# Nanobody mutations against a Brucella transcriptional regulator

Target, a transcriptional regulator from Brucella: MRDNTTKFHDILTRYKQVMAEVEQLTLTGRQIKFVRNELGESQMAFAERIGSTQVSVFRAEEKKEKLCTGLIVLTCLAAAEELGFDIPSDETLRDPVGE

Starting nanobody, numbered sequentially along its chain: QVQLVESGGGLVQAGGSLRLSCAASGRTFNGIPMGWFRQAPGKEREIVGAIIGNGGNTYYADSVRGRVTISRDYAQNTVYLQMNSLKPEDTAVYYCAALSLSSLGLPPTEENVRYWGQGTQVTVSS

Predicted structure:
């Protein structure tokens, strides 16, 4: 059995790696909105799920084609994985220009 | 039907280089971690490396660190494994894999794999 100090250092190493990897996970604002609509949740309900605010969810979705990261993205990716649906590419979710 | 199809395998001299490709179809894999595994004769399948996101954060097994690079092209729905300074012990069937988020923070294992590719043979001669 490893001692408690060694176990604590191993946990911290994993958390640092997870944090670095989560920073690499991105979705656009449109993709985040797609996932929330697939969940059938209001912005407020979705925000409560991730410990955020309705305004923060609104602002992320209003980024449209621009990339978001962080807990909102991780939550979207985890939901899609657990519930077995695909998140389309941002290009697929884009409205036609001038239409 | 989701498919991962590897290509680019073959016979190569020790010290040489080879680039493997993994074309995904049936869905997009945007935002899904991807990895490469290999299985040498008589050994268990093992992780080679993984890529999170658009290429900024990658994992590589110690046995290949410094000799391989994983990259991806979201527009082509394709993941690559560039292998340099190849050794006879790199001889194996190489598999592309789509990974679960449960792999975050740890070296991926077979338990983290959501979809497997069919595999491509790499043979490194002396």
């Amino acid at each position: 059995m490893r001692d408690n100090t060694t176990k604590f250092h191993d946990i911290l190493t994993r958390y640092k790696q997870v944090m670095a990897e989560v920073e690499q996970l991105t979705l656009t604002g449109r993709q985040i909105k797609f996932v929330r609509n697939e969940l059938g949740e209001s912005q407020m309900a979705f925000a409560e799920r991730i410990g955020s605010t309705q305004v923060s969810v609104f602002r992320a979705e209003e980024k449209k084609e621009k990339l978001c990261t962080g807990l909102i993205v991780l939550t979207c990716l985890a939901a899609a994985e657990e519930l077995g649906f695909d998140i389309p590419s941002d290009e697929t979710l884009r409205d036609p220009v001038g239409e | 039907q989701v498919q991962l199809v590897e290509s680019g395998g073959g016979l190569v001299q020790a010290g040489g280089s080879l680039r493997l490709s993994c074309a995904a179809s049936g869905r997009t894999f945007n935002g899904i971690p991807m990895g490469w595994f290999r299985q040498a004769p008589g050994k268990e399948r093992e992780i080679v490396g993984a890529i999170i996101g658009n290429g900024g954060n990658t994992y590589y097994a110690d046995s290949v660190r410094g000799r391989v690079t994983i990259s991806r092209d979201y527009a082509q729905n394709t993941v690559y494994l560039q292998m340099n300074s190849l050794k006879p012990e790199d001889t194996a069937v190489y598999y592309c894999a789509a990974l679960s988020l449960s792999s975050l923070g740890l070296p991926p294992t077979e338990e983290n794999v959501r979809y497997w590719g069919q595999g491509t043979q790499v043979t490194v001669s002396s």

Every structure and binding effect here is computed rather than measured.

## 1. G105E

Q: What happens when the binder's CDR3 takes G105E?

A: Computed binding goes down sharply. G105 hydrogen-bonds through its backbone to target E21, whereas the mutant cannot be placed reliably. A larger, acidic side chain may fit poorly beside that glutamate. The starting design remains the baseline.

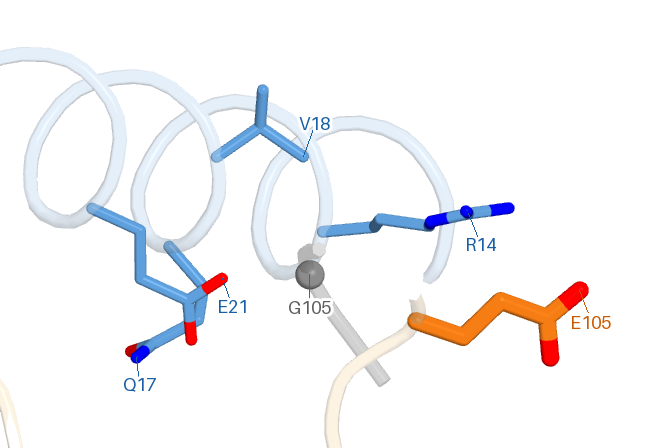
G105E laid onto the baseline pose near target R14, Q17, V18 and E21, with the old side chain gray, the new one orange and target residues blue. The close-ups each come from a single predicted structure, whose polar contacts are dashed; the description keeps to bonds found in a majority of the models.

## 2. F29T, N57S, L106R

Q: How does the binder fare with F29T in CDR1, N57S in CDR2 and L106R in CDR3?

A: Computed binding goes up, and all three are carried forward. Neither F29 nor T29 holds a contact. N57 hydrogen-bonds to the backbone of target A20 and rests against E21 and Q24, which S57 only grazes. R106 puts a like charge near target R14, where leucine packed. These contacts do not explain the gain.

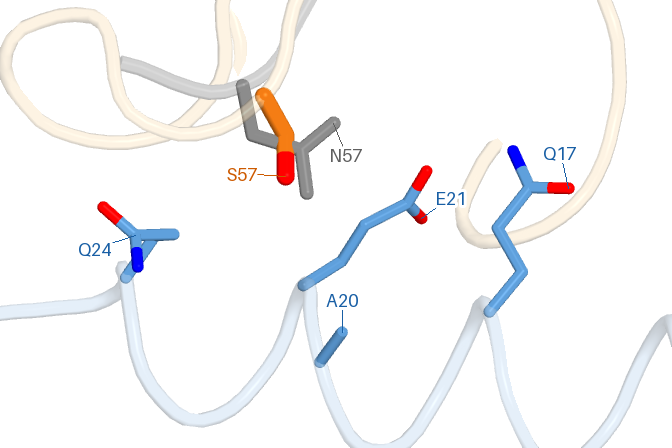
N57S with target Q17, A20, E21 and Q24.

## 3. L101Y

Q: What does L101Y do in CDR3?

A: It sends computed binding far down and is dropped. L101 lies against target L77 and A78, its backbone hydrogen-bonded to E81. With tyrosine the pose becomes uncertain, so this version of the binder may not accommodate the larger ring.

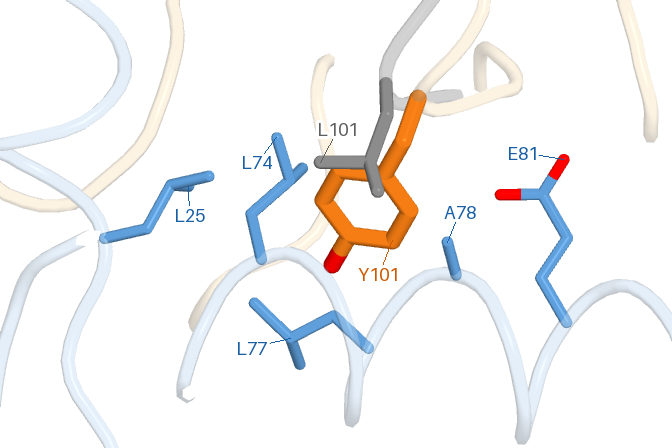
L101Y with target L25, L74, L77, A78 and E81.

## 4. I32P, P33I

Q: Suppose CDR1 neighbors trade places through I32P and P33I?

A: Computed binding goes up, giving a new baseline. Neither position held a contact before; now P32 meets target L77 and I33 brushes L25. Binder R27 stops packing against target D86 but gains backbone hydrogen bonds to S89 and T92. Moving the rigid proline plausibly reshapes the loop toward the target's leucines.

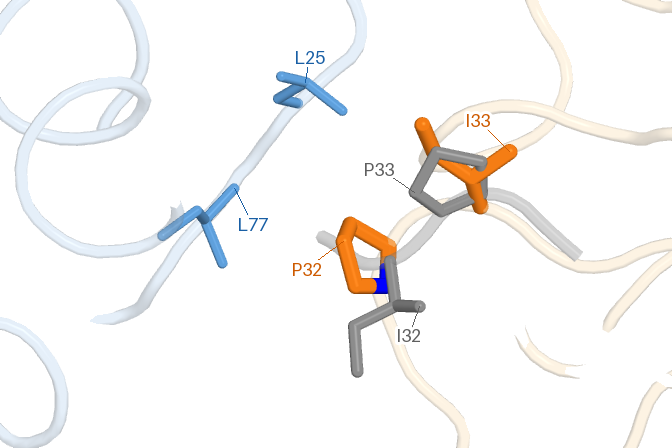
I32P and P33I with target L25 and L77.

## 5. L104D, R106Q

Q: What follows from L104D and R106Q in CDR3?

A: Computed binding goes down steeply, and the baseline stands. L104 touches target V18 and hydrogen-bonds through its backbone to R14, which R106 also contacts. The mutant has no dependable pose. A charge against a hydrophobic valine could be costly, though either mutation may be responsible.

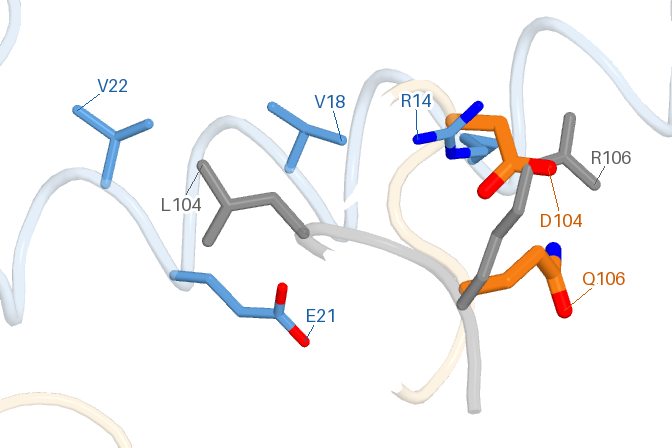
L104D and R106Q laid onto the baseline pose near target R14, V18, E21 and V22.

## 6. S102K, R114K

Q: What do two CDR3 lysines, S102K and R114K, bring?

A: Computed binding holds about level, so neither is kept. K102 skims target R14 and E81, where serine had no lasting contact. K114 sits against target E81 as arginine did and forms a salt bridge, suggesting that either base suits this acidic spot.

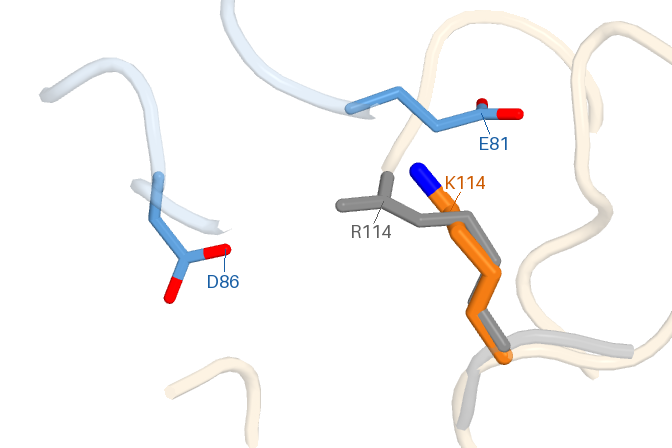
R114K with target E81 and D86.

## 7. G53P, R114Y

Q: What about G53P in CDR2 with R114Y in CDR3?

A: Computed binding goes down heavily; both are discarded. P53 loses glycine's faint touch on target Q24, and Y114 loses arginine's contact with E81, although binder I52 and N54 gain packing on target Q24 and T26. The missing positive charge or a stiffer CDR2 could be the cause.

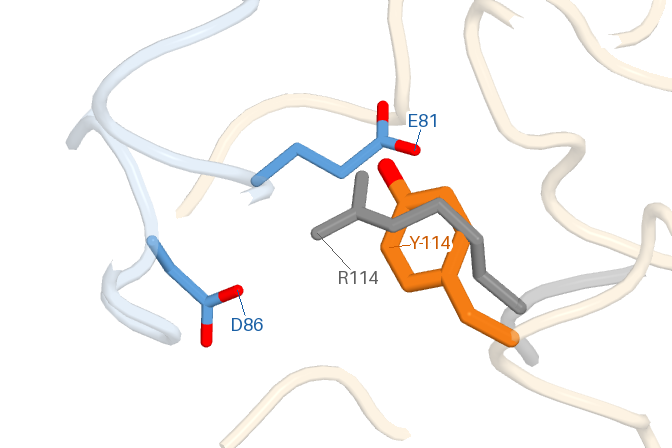
R114Y with target E81 and D86.

## 8. R27Y

Q: How does CDR1 respond to R27Y?

A: Computed binding is essentially unchanged, and arginine stays. R27's backbone hydrogen bonds to target S89 and T92 give way to Y27 lying against D86, while binder Q1 loses its bond to D86. The gains and losses seem to cancel.

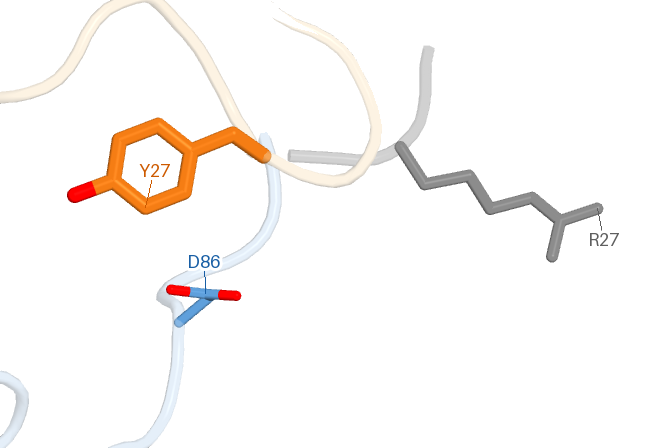
R27Y near target D86, with the old binder laid onto the new pose.

## 9. P32L, G53S

Q: Where do P32L in CDR1 and G53S in CDR2 lead?

A: Computed binding goes down, leaving the baseline in place. S53 hydrogen-bonds to target Q24, which glycine only brushed, but L32 loses proline's contact with L77. Binder R27 also loses its bond to target T92. Proline's shape may matter more here than hydrophobic bulk.

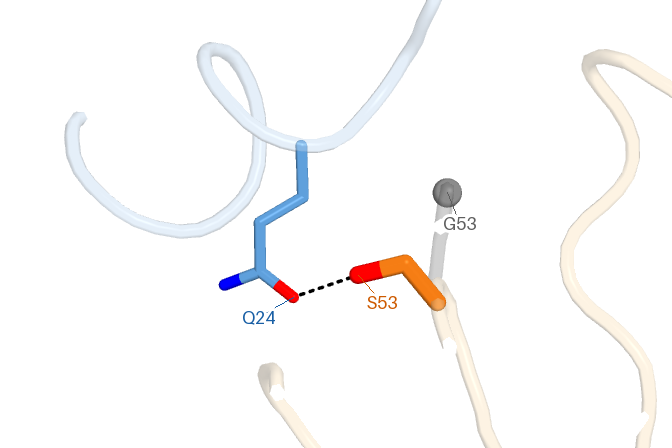
G53S with target Q24.

## 10. S57V

Q: What is the effect of S57V in CDR2?

A: Computed binding barely moves, and serine is retained. Valine gives up serine's light contacts with target A20, E21 and Q24, and binder G56 loses its bond to Q24. New packing of binder P32 and I52 against target L25 may compensate.

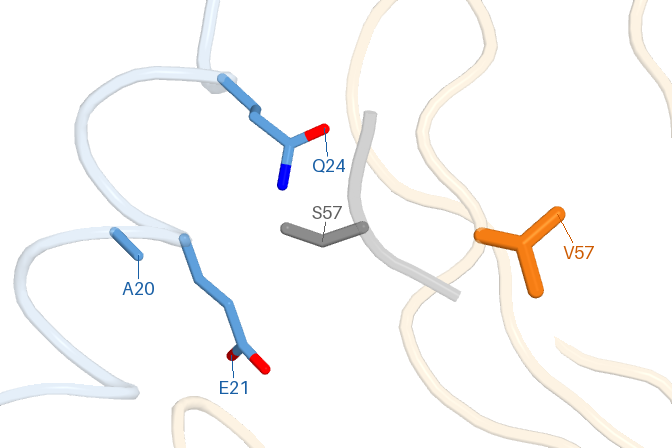
S57V with target A20, E21 and Q24.

## 11. S57N, G105S

Q: What if S57N in CDR2 accompanies G105S in CDR3?

A: Down goes computed binding, and neither is kept. N57 settles against target E21, which serine only grazed, and S105 preserves glycine's backbone hydrogen bond to E21. The contacts offer no clear reason for the decline.

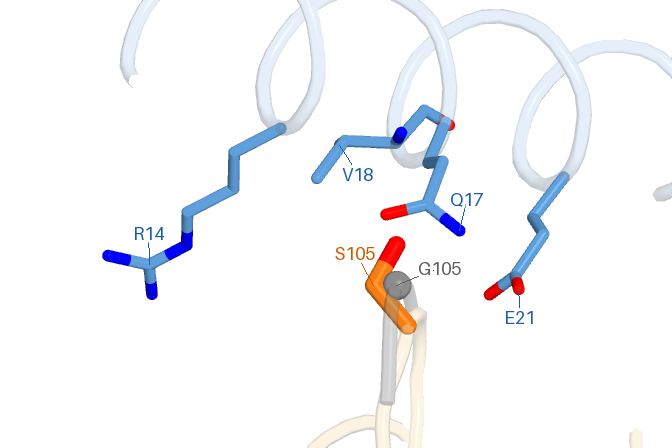
G105S with target R14, Q17, V18 and E21.

## 12. T29F

Q: What happens when T29F restores the original CDR1 residue?

A: Computed binding goes up, and this mutant becomes the baseline. T29 only skimmed target I87, P88 and S89. F29 nestles against target L27 and I87 and forms a backbone-to-backbone hydrogen bond with I87. The binder's framework Y74 also gains contacts with target T26 and L67. Phenylalanine made no steady contact at the start, so the intervening mutations probably let it reach this hydrophobic patch.

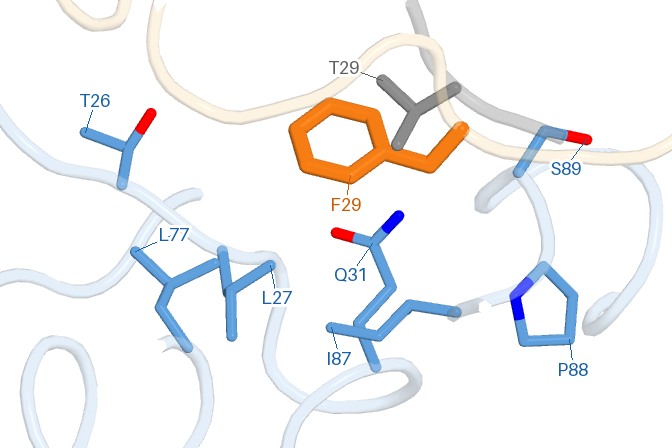
T29F with target T26, L27, Q31, L77, I87, P88 and S89.

## 13. P32T, S57T, L104G

Q: What comes of P32T in CDR1, S57T in CDR2 and L104G in CDR3?

A: Computed binding goes far down, and all are rejected. In the baseline, P32 rests on target L77, S57 on Q24 and L104 on E21; the mutant finds no trustworthy placement. Losing proline's rigidity and leucine's bulk could both contribute.

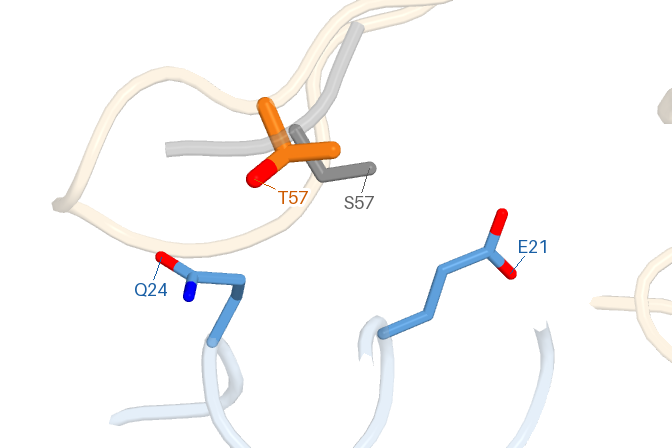
S57T laid onto the baseline pose near target E21 and Q24.

## 14. R27K, T28D, S57P

Q: How do R27K and T28D in CDR1 fare with S57P in CDR2?

A: They take computed binding down and are dropped. D28 trades threonine's contact with target D86 for hydrogen bonds to S89 and T92, and P57 adds target E21 to serine's contact with Q24. However, K27 loses arginine's bonds to target S89 and T92, and binder F29 loses its packing on target L27 and its bond to I87. Those losses may outweigh the new polar contacts.

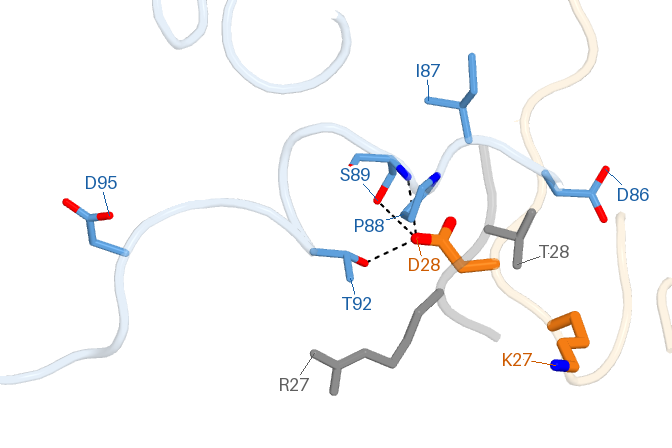
T28D and R27K with target D86, I87, P88, S89, T92 and D95.

## 15. T28S, R114F

Q: And T28S in CDR1 with R114F in CDR3?

A: Computed binding goes down, so the baseline holds. T28 leans on target D86, whereas the smaller S28 only brushes S89. F114 still touches target E81 but lacks arginine's complementary charge. Either change could account for the drop.

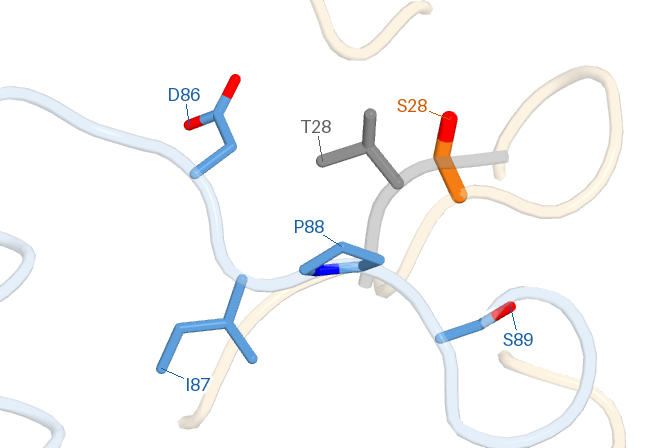
T28S with target D86, I87, P88 and S89.

## 16. S102R

Q: What does S102R contribute in CDR3?

A: Computed binding stays about the same, and the mutation is not adopted. Serine grazes target E81, while the longer arginine forms a salt bridge with E82. The cost of shedding water and ordering a flexible side chain may offset that attraction.

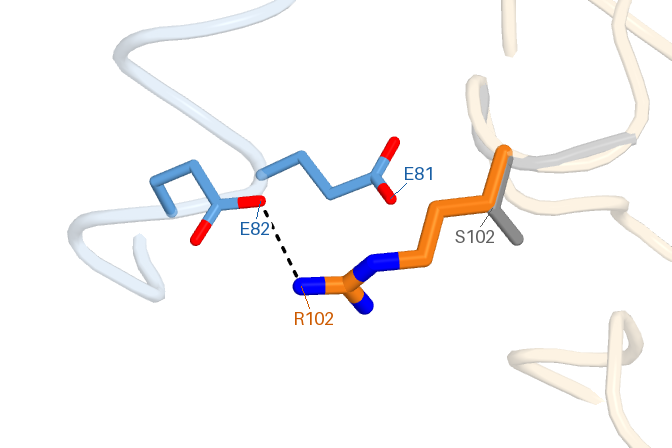
S102R with target E81 and E82.

## 17. G53R, L101K

Q: What results from G53R in CDR2 and L101K in CDR3?

A: Computed binding goes down sharply, and both are set aside. G53 lightly touches target Q24 and T26, while L101 sits among L25, L77, A78 and E81. The mutant's pose is unreliable. Lysine may suit those largely hydrophobic surroundings poorly, though R53 could also interfere.

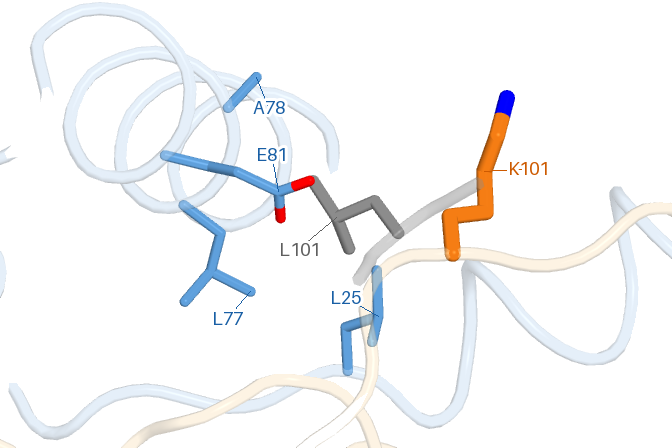
L101K laid onto the baseline pose near target L25, L77, A78 and E81.

## 18. I52Y, G105E

Q: How does I52Y in CDR2 combine with G105E in CDR3?

A: The pair moves computed binding down and is discarded. Y52 gives up isoleucine's packing against target E21 and just reaches Q24. E105 loses glycine's backbone bond to E21 and only grazes R14. Binder R106 gains a salt bridge with target E21, but binder S100 loses its hydrogen bond to target E81, suggesting that CDR3 shifts unfavorably.

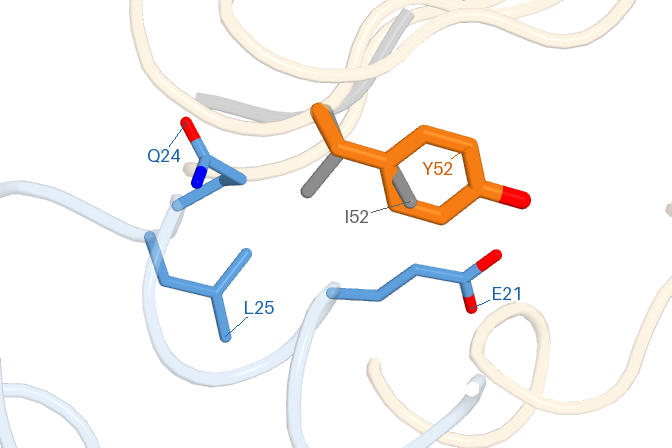
I52Y with target E21, Q24 and L25.

## 19. L101Y, S102R

Q: What happens when L101Y and S102R enter CDR3 together?

A: Computed binding goes up, and both are kept. Y101 retains leucine's contacts with target L77, A78 and E81, gives up L25, and adds L74 and a hydrogen-bonded contact with E82. R102 replaces serine's faint touch on target E81 with a salt bridge to E82, while binder P32 and I33 pack against target L25.

Alone, S102R changed little on this baseline, and L101Y did badly on an earlier one. Tyrosine probably depends on R102, the intervening CDR1 mutations, or both.

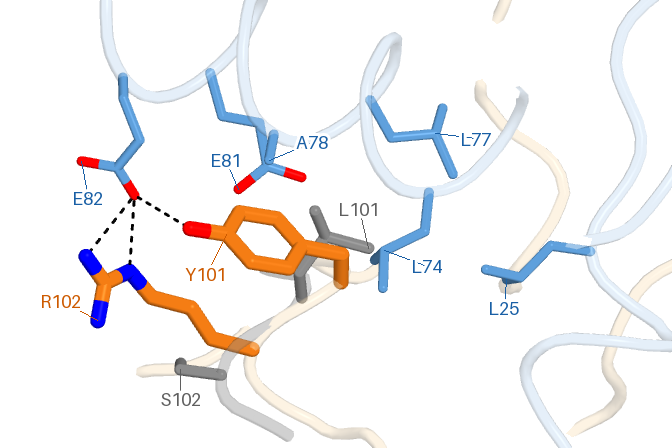
L101Y and S102R with target L25, L74, L77, A78, E81 and E82.

## What the target wants

Mutant 19 is the best overall, with a confidently modelled interface and computed binding far above the start. It carries I32P, P33I, N57S, L101Y, S102R and L106R.

Final nanobody: QVQLVESGGGLVQAGGSLRLSCAASGRTFNGPIMGWFRQAPGKEREIVGAIIGNGGSTYYADSVRGRVTISRDYAQNTVYLQMNSLKPEDTAVYYCAALSYRSLGRPPTEENVRYWGQGTQVTVSS

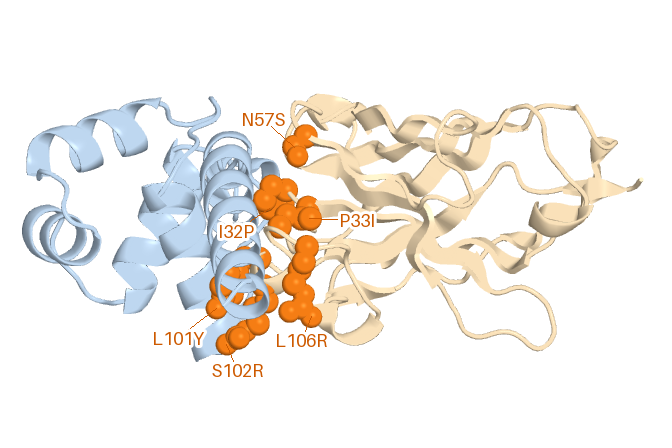
The final complex, with the target pale blue, the binder pale orange and side chains that differ from the start as orange spheres.

The predictions favor hydrophobic coverage of the target's leucines and nearby surface. Binder F29 meets target L27, binder P32 and I33 meet target L25, and binder L104 lies over target V18, E21 and L25. Binder position 101 suits leucine or, with the surrounding residues of the final design, tyrosine against target L74, L77 and A78.

At the target's acidic E81 and E82, they favor hydrogen bonds from binder S100 and Y101, arginine or lysine at 114, and arginine at 102 when paired with Y101. Backbone bonds from binder R27, F29, L104 and G105 to target S89, I87, R14 and E21, respectively, also appear worth preserving.

They disfavor glutamate at binder position 105. More tentatively, because these mutations came in combinations, they argue against replacing binder G53, P32 or L104, or putting lysine at 101 or an aromatic at 114. An added salt bridge or hydrogen bond does not reliably raise computed binding, and a residue's value can change with its neighbors.